# Side-chain swaps in an antibody Fv against a phage protein

Target, a phage protein: MSMEDMQEEIELWEINTQSFTVFNSMSTQWRTGMGGATGLDYAVLPVVMELLDVEQDDRKRVFGDVRLMEQEALDTMADARD

Starting Fv: VH: QVQLQESGPGLVKPSETLSLTCTVSGFSVSSNSWHWVRQAPGKGLEWLGVIIEEDLQYYNTPFTSRLTISVDTSKNQFSLKLSSVTAADTAVYYCARADNGAFDHWGQGTLVTVSS VL: EIVLTQSPDFQSVTPKEKVTITCRASQSVGNNLHWYQQKPDQSPKLLIKHASTLQSGIPSRFSGSGSGTDFTLTINSLEAEDAATYYCQQSSSGLWTFGQGTKLEIK

This is the structural model for those sequences.
Amino acid sequence: MSMEDMQEEIELWEINTQSFTVFNSMSTQWRTGMGGATGLDYAVLPVVMELLDVEQDDRKRVFGDVRLMEQEALDTMADARD
Amino acid sequence: QVQLQESGPGLVKPSETLSLTCTVSGFSVSSNSWHWVRQAPGKGLEWLGVIIEEDLQYYNTPFTSRLTISVDTSKNQFSLKLSSVTAADTAVYYCARADNGAFDHWGQGTLVTVSS
Amino acid sequence: EIVLTQSPDFQSVTPKEKVTITCRASQSVGNNLHWYQQKPDQSPKLLIKHASTLQSGIPSRFSGSGSGTDFTLTINSLEAEDAATYYCQQSSSGLWTFGQGTKLEIK
């Protein structure tokens, strides 16, 4: 394993951790309907990204990651009700 | 039914701190985002800032050094403190709840006058 | 900062007429544009959310359209109680802003 390979792995880990931190900072922003949670309040996401120092060039990717985590969370909540 | 109500002193001396509390009923302050908006007499609406949770607040640029928004979940309240006030801070102050970026519930508003 | 510019600033209108108010954003806000009505000495009231969705309890004579930078609030048959100031507001960025307002009066 080269030093360049290790540096790439650390950067990927940091990127995944940032998106996770953003997603977790949205925990008070779940919208609810009759059947439970319906999704996150995305009007709050730009503020959370600003407060967590998400670089402008990373925001499109982090938004996509949050949407994936949102869908996984919704699927998990729906399975738990069944 | 969700209701918001502002409370606090209506008169504040220049250079002192304006302090207001919004009491929320019919909904938990621990969910959604909670905002302060003000309106100087005869003027338009001015967004002041938001609290998302206890440690996540964001303020409009002119207010970053003077404004503090906080939440007390045990009382179901959120609060505003604006330091070093001048006559320019005379306004009706509203608290509001946002849902997907739209302010769907507003307090009745409270006039705060900054005067000697 | 996203600046919202409303037109006109003021309009005197006849009951039963169609009224159109515009809001222009300095950069795209997608559909994250909302409309409020404020009568004298009252709190603002949400009319239209996300450009075109009528808020529950609002009369169907109110409608909204647009996306991106150009938005329109329409009152199809003006009623006397519609005399008020109207504001647009964007929620696309972390720093939310209002338009300067449009005041409607009845002739």
């Amino acid at each position: 394993m080269s030093m360049e390979d290790m540096q790439e792995e650390i950067e990927l880990w940091e990127i995944n951790t940032q998106s996770f931190t953003v997603f977790n900072s949205m925990s008070t922003q779940w919208r609810t309907g009759m059947g439970g949670a319906t999704g996150l309040d995305y009007a709050v996401l730009p503020v959370v990204m600003e407060l967590l120092d998400v670089e402008q060039d990373d925001r499109k990717r982090v938004f996509g990651d949050v949407r994936l985590m949102e869908q996984e969370a919704l699927d998990t909540m729906a399975d738990a009700r069944d | 039914q969700v209701q918001l109500q502002e409370s606090g002193p209506g008169l504040v001396k220049p250079s002192e701190t304006l302090s207001l509390t919004c009491t929320v009923s019919g909904f938990s302050v621990s969910s959604n985002s909670w905002h302060w908006v003000r309106q100087a007499p005869g003027k338009g609406l001015e967004w002041l800032g938001v609290i998302i949770e206890e440690d996540l607040q964001y303020y409009n640029t002119p207010f970053t050094s003077r404004l503090t928004i906080s939440v007390d979940t045990s009382k179901n309240q959120f609060s505003l403190k604006l330091s070093s006030v001048t006559a320019a801070d005379t306004a009706v102050y509203y608290c509001a709840r946002a849902d997907n970026g739209a302010f769907d519930h507003w307090g009745q508003g409270t006039l705060v006058t900054v005067s000697s | 900062e996203i600046v919202l510019t409303q037109s006109p600033d003021f309009q005197s209108v006849t009951p039963k007429e169609k009224v159109t108010i515009t809001c222009r954003a300095s950069q795209s806000v997608g559909n994250n544009l909302h409309w409020y009505q404020q009568k004298p000495d009252q709190s603002p009231k949400l009319l239209i959310k996300h450009a075109s969705t009528l808020q529950s309890g609002i009369p169907s004579r109110f409608s909204g359209s647009g996306s991106g930078t150009d938005f329109t609030l329409t009152i199809n048959s003006l009623e006397a109680e519609d005399a008020a100031t109207y504001y647009c507001q964007q929620s696309s960025s972390g720093l939310w802003t209002f338009g300067q307002g449009t005041k409607l009066e009845i002739k």

The site spans target loop residues T28, Q29, D41 and A43, strand residue R31, and a helical surface including V44, P46, V47, E50 and L51. Binder residues carry the prefix VH or VL and are numbered sequentially along each chain; unprefixed residues belong to the target. All structures and binding changes are computed, and none is confirmed by measurement. Each variant is compared with the parent sequence, the best design up to that point.

## VH S33T

VH S33 in CDR-H1 grazes Q29 and V44. The swap is predicted to strongly disfavor complex formation. No reliable pose emerges, which suggests little room for threonine's extra methyl group.

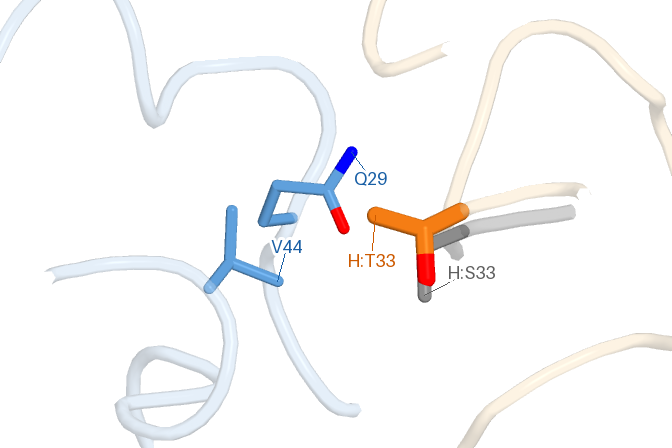
VH S33T with target Q29 and V44, showing the old side chain in gray, the new one in orange and target residues in blue. Dashes in these pictures mark polar contacts in a single prediction; the discussion ignores those that don't recur across predictions.

## VH L56Y + VH Y58L

In CDR-H2, VH L56 rests on L51, and VH Y58 lies across V47, E50 and L51. With the two exchanged, the variant is modelled as a much worse binder. Its placement is uncertain. The helix may need the broad ring and the smaller leucine in their original order, though neither swap is tested alone.

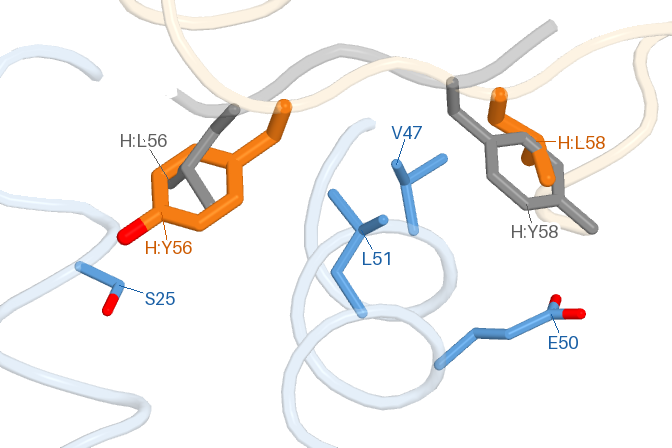
VH L56Y + VH Y58L with target S25, V47, E50 and L51.

## VL S93G

VL S93 in CDR-L3 only brushes P46. The swap seems to leave predicted affinity intact, and the parent sequence is kept. Glycine stays just as marginal, so the serine side chain probably contributes little.

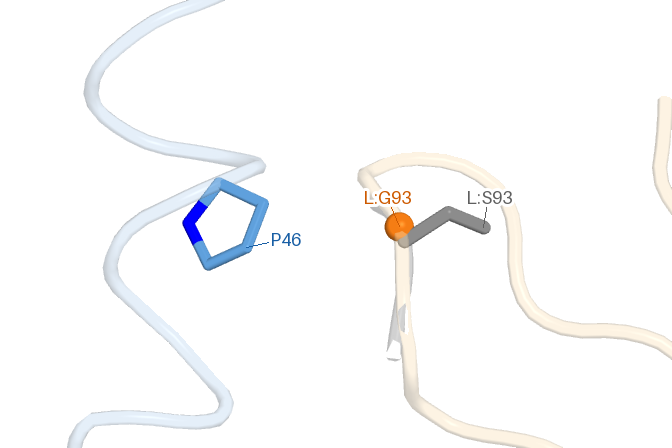
VL S93G with target P46.

## VH A98R

VH A98 in CDR-H3 makes slight contact with D41. Arginine is computed to strongly disfavor complex formation. The variant has no dependable pose. Although arginine could pair with aspartate, its bulk may not fit here.

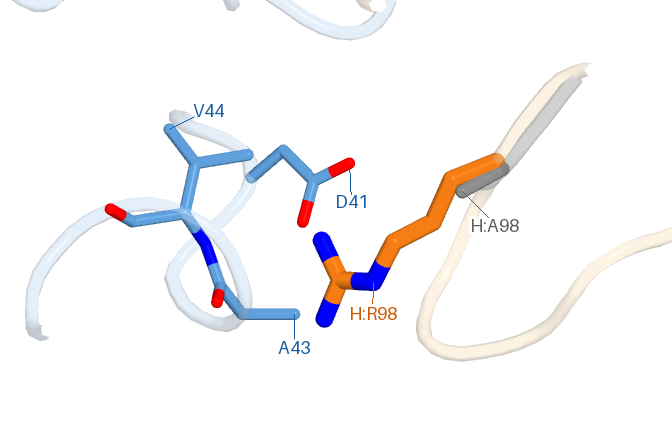
VH A98R, overlaid on the parent pose, with target D41, A43 and V44.

## VH I52Y + VL G94L

VH I52 in CDR-H2 has a backbone hydrogen bond with T28 and nestles against Q29, V44 and V47, while VL G94 in CDR-L3 skims P46 and V47. The pair gives a much worse predicted binder. The complex cannot be placed reliably. Both swaps add bulk, and either could crowd the helix.

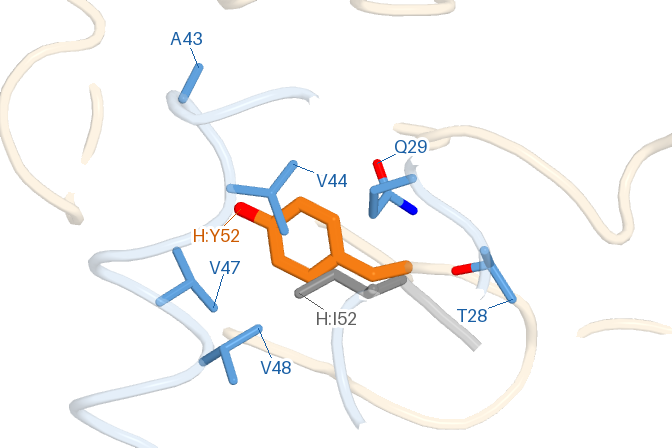
VH I52Y, overlaid on the parent pose, with target T28, Q29, A43, V44, V47 and V48.

## VH I52T

Here VH I52, which contacts T28, Q29, V44 and V47, changes alone. Threonine seems to diminish modelled affinity sharply. No convincing pose results. A smaller, polar side chain probably covers the target valines poorly.

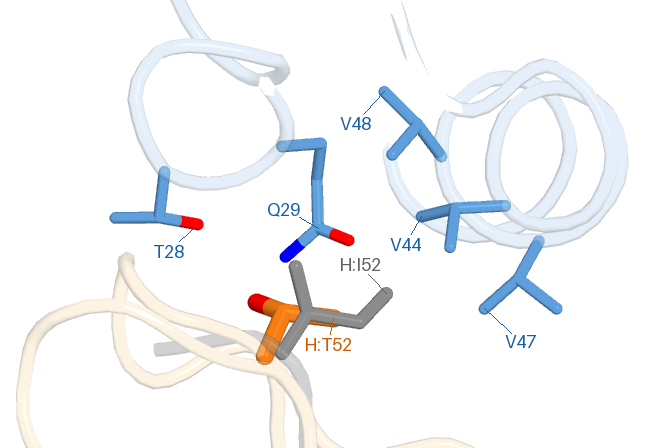
VH I52T, overlaid on the parent pose, with target T28, Q29, V44, V47 and V48.

## VH N32Y

VH N32 in CDR-H1 forms a backbone-to-backbone hydrogen bond with T28 and a backbone hydrogen bond with Q29. The swap is predicted to favor complex formation and enters the parent sequence. Tyrosine keeps both bonds and adds packing against R31. Aromatic rings pair well with arginine's flat, charged end, which plausibly explains the gain.

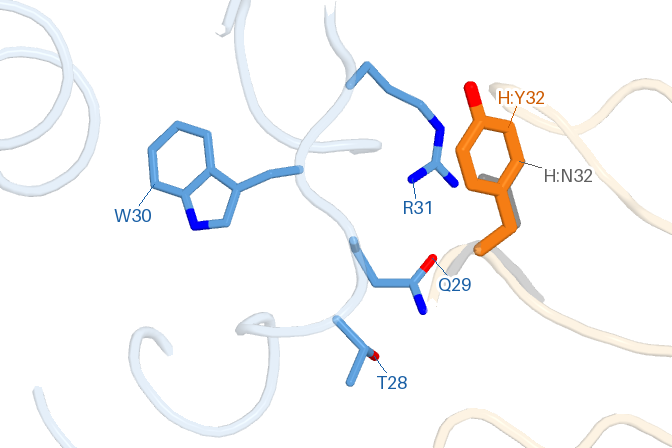
VH N32Y with target T28, Q29, W30 and R31.

## VH N100G + VL W96F

VH N100 in CDR-H3 meets D41 through packing and a backbone hydrogen bond, and VL W96 in CDR-L3 leans on A43. The variant is expected to be a worse binder. Glycine keeps the bond but not the packing, phenylalanine makes no persistent contact, and VH I52 loses its packing with Q29. The smaller ring may fall short of A43, but the two effects are not separated.

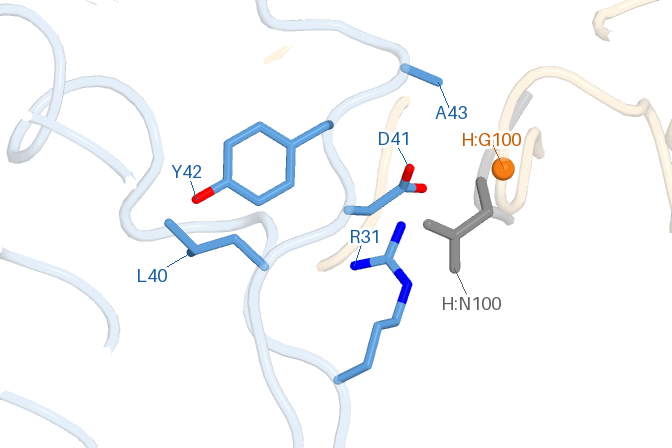
VH N100G with target R31, L40, D41, Y42 and A43.

## VH D99Q

In the parent sequence, VH D99 of CDR-H3 forms a salt bridge with R31 while lying near the like-charged D41. Glutamine seems to diminish computed affinity greatly. The pose becomes uncertain. Losing the salt bridge probably costs more than relieving the repulsion returns.

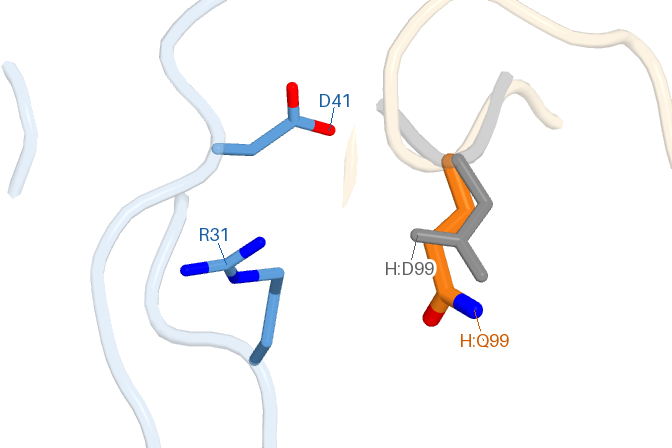
VH D99Q with target R31 and D41.

## VH Y32H

VH Y32 bonds with T28 and Q29 and lies against R31. Histidine is predicted to disfavor complex formation. The hydrogen bonds survive, but this position loses R31, which VH N100 now contacts. Tyrosine's larger ring appears to cover the arginine better than histidine or asparagine does.

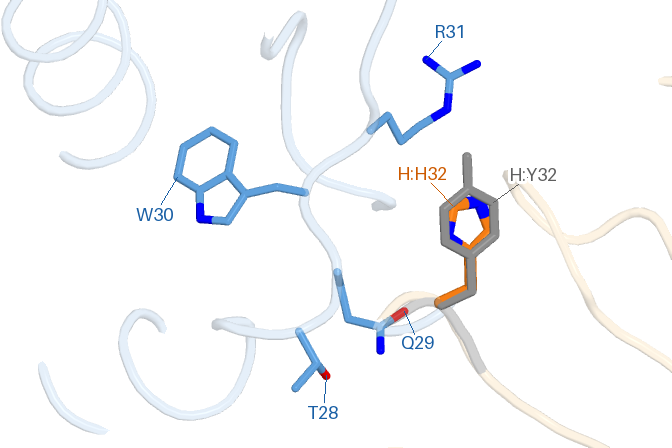
VH Y32H with target T28, Q29, W30 and R31.

## VH Y32K + VH E53S

VH Y32 engages T28, Q29 and R31, whereas VH E53 in CDR-H2 scarcely reaches S25 and T28. This variant is modelled as a far worse binder. It has no trustworthy pose. Lysine may repel R31, although removing the glutamate could also matter.

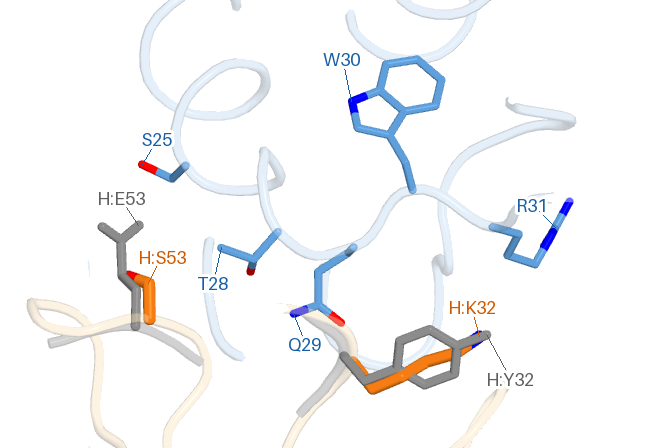
VH Y32K + VH E53S with target S25, T28, Q29, W30 and R31.

## VH Q57S

VH Q57 in CDR-H2 has only glancing contact with L51. Serine seems to enhance predicted affinity and is carried forward. Its contact with L51 is equally faint, so the contacts do not explain the gain.

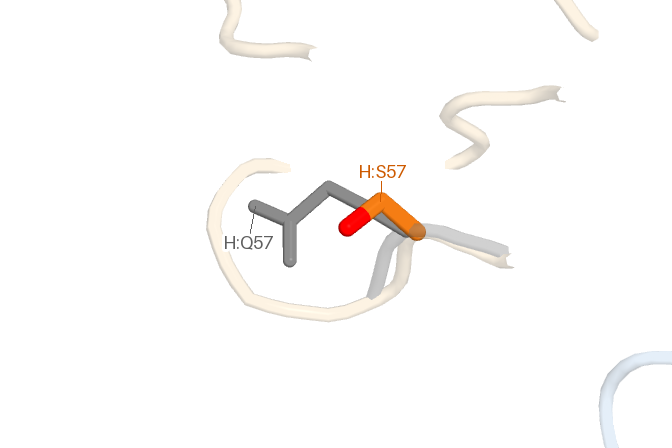
VH Q57S, with no target residue close enough to be drawn.

## VH G101S + VL S91P

VH G101 in CDR-H3 grazes D41 and A43, and VL S91 in CDR-L3 grazes A43. Together the swaps are computed to strongly disfavor complex formation. VH S101 remains marginal, and VL P91 has no lasting contact. Packing also disappears between VH V50 and V47, VH N100 and D41, and VL W96 and A43. Both swaps restrict the backbone and may reshape the loops.

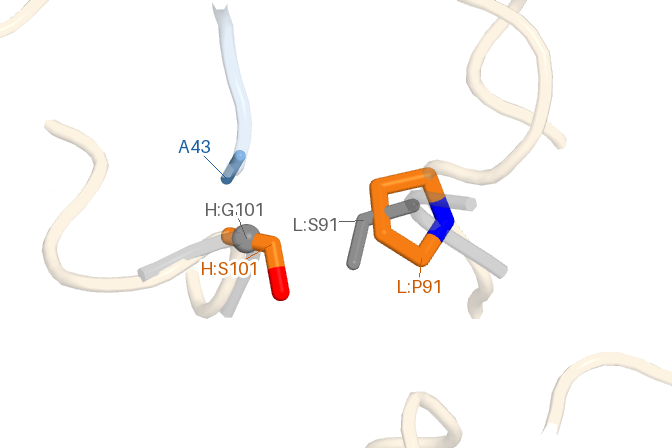
VH G101S + VL S91P with target A43.

## VH S33G + VL S91N

VH S33 lightly contacts Q29, R31 and V44, as VL S91 does A43. The result is a worse predicted binder. VH G33 brushes only Q29, and VL N91 still skims A43. VH N100 shifts its packing from D41 to R31, and VL W96 gains V47. These mixed changes give no clear cause, though serine may be the best-fitting size tried at VH 33.

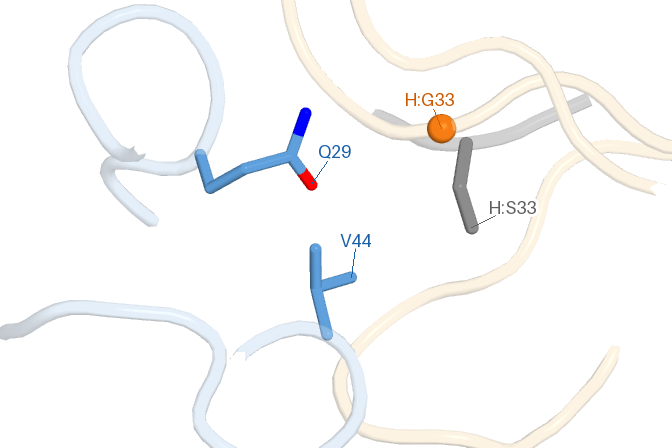
VH S33G with target Q29 and V44.

## VH N100G + VL G94A

VH N100 presses against D41 and shares a backbone hydrogen bond with it, while VL G94 hardly reaches P46 and V47. The pair seems to enhance modelled affinity, and both swaps join the parent sequence. VH G100 retains the bond, and VL A94 now sits against P46 and V47. The added methyl plausibly suits this nonpolar patch, where leucine may have been too large. Neither swap is isolated, and VH N100G also occurs in an unfavorable pair.

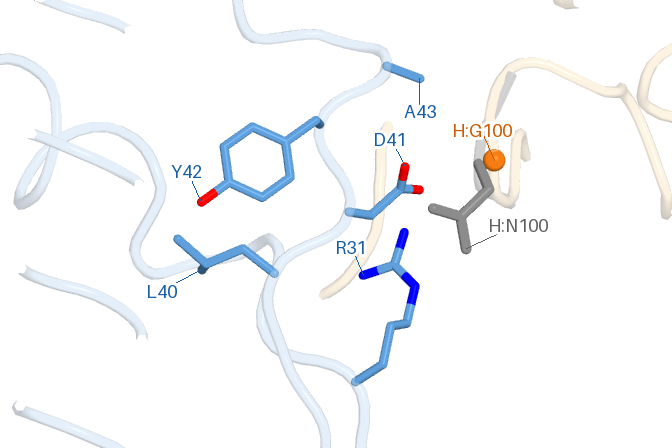
VH N100G with target R31, L40, D41, Y42 and A43.

## VH S31L

VH S31 in CDR-H1 lies at the fringe of T28. The swap is predicted to leave complex formation about unaffected and is not retained. Leucine also only brushes T28, suggesting that it finds little surface to bury.

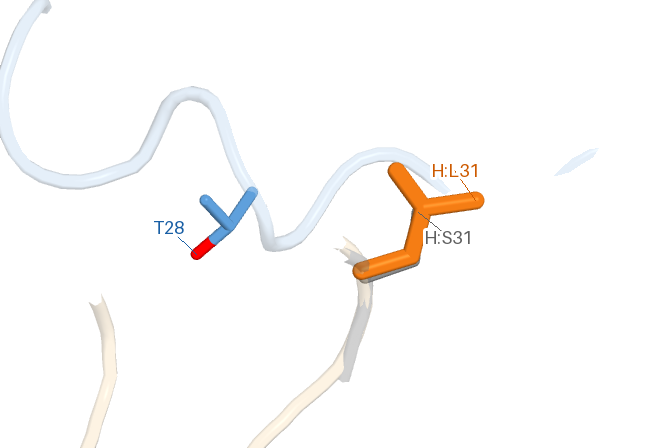
VH S31L with target T28.

## Final design and target preferences

The best design carries VH N32Y + VH Q57S + VH N100G + VL G94A. It is predicted to bind far better than the start, with a confidently modelled interface.

Final Fv: VH: QVQLQESGPGLVKPSETLSLTCTVSGFSVSSYSWHWVRQAPGKGLEWLGVIIEEDLSYYNTPFTSRLTISVDTSKNQFSLKLSSVTAADTAVYYCARADGGAFDHWGQGTLVTVSS VL: EIVLTQSPDFQSVTPKEKVTITCRASQSVGNNLHWYQQKPDQSPKLLIKHASTLQSGIPSRFSGSGSGTDFTLTINSLEAEDAATYYCQQSSSALWTFGQGTKLEIK

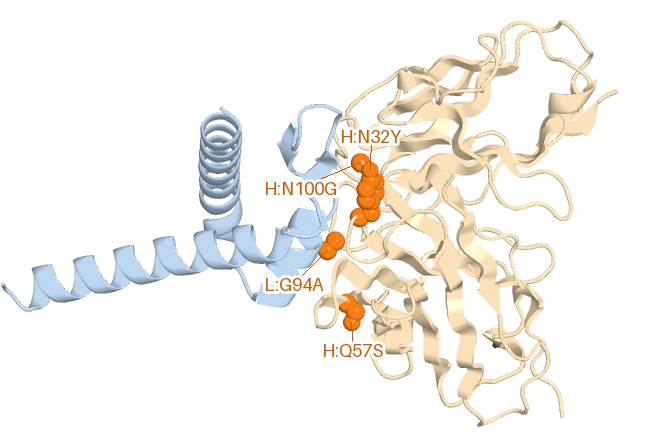
The final complex, with the target in pale blue, the binder in pale orange and side chains that differ from the start as orange spheres.

Around target R31, the predictions favor tyrosine at VH 32 for packing and aspartate at VH 99 for a salt bridge. Backbone hydrogen bonds link VH 32 to T28 and Q29, VH 52 to T28, and VH 100 to D41, where glycine suffices.

Along the helix, they favor closely fitted nonpolar and aromatic side chains: VH V50, VH I52, VH L56, VH Y58 and a small alanine at VL 94, with VL W96 on nearby A43. Serine is preferred at VH 33 and VH 57, while VH 31 and VL 93 tolerate the swaps tried.

The predictions argue against threonine at VH 33 or VH 52, arginine at VH 98, histidine at VH 32 and loss of the VH 99 charge. With less certainty about the individual swaps, they also discourage extra bulk against the helix, exchanging VH 56 and VH 58, shrinking VL W96 and stiffening the loops near A43.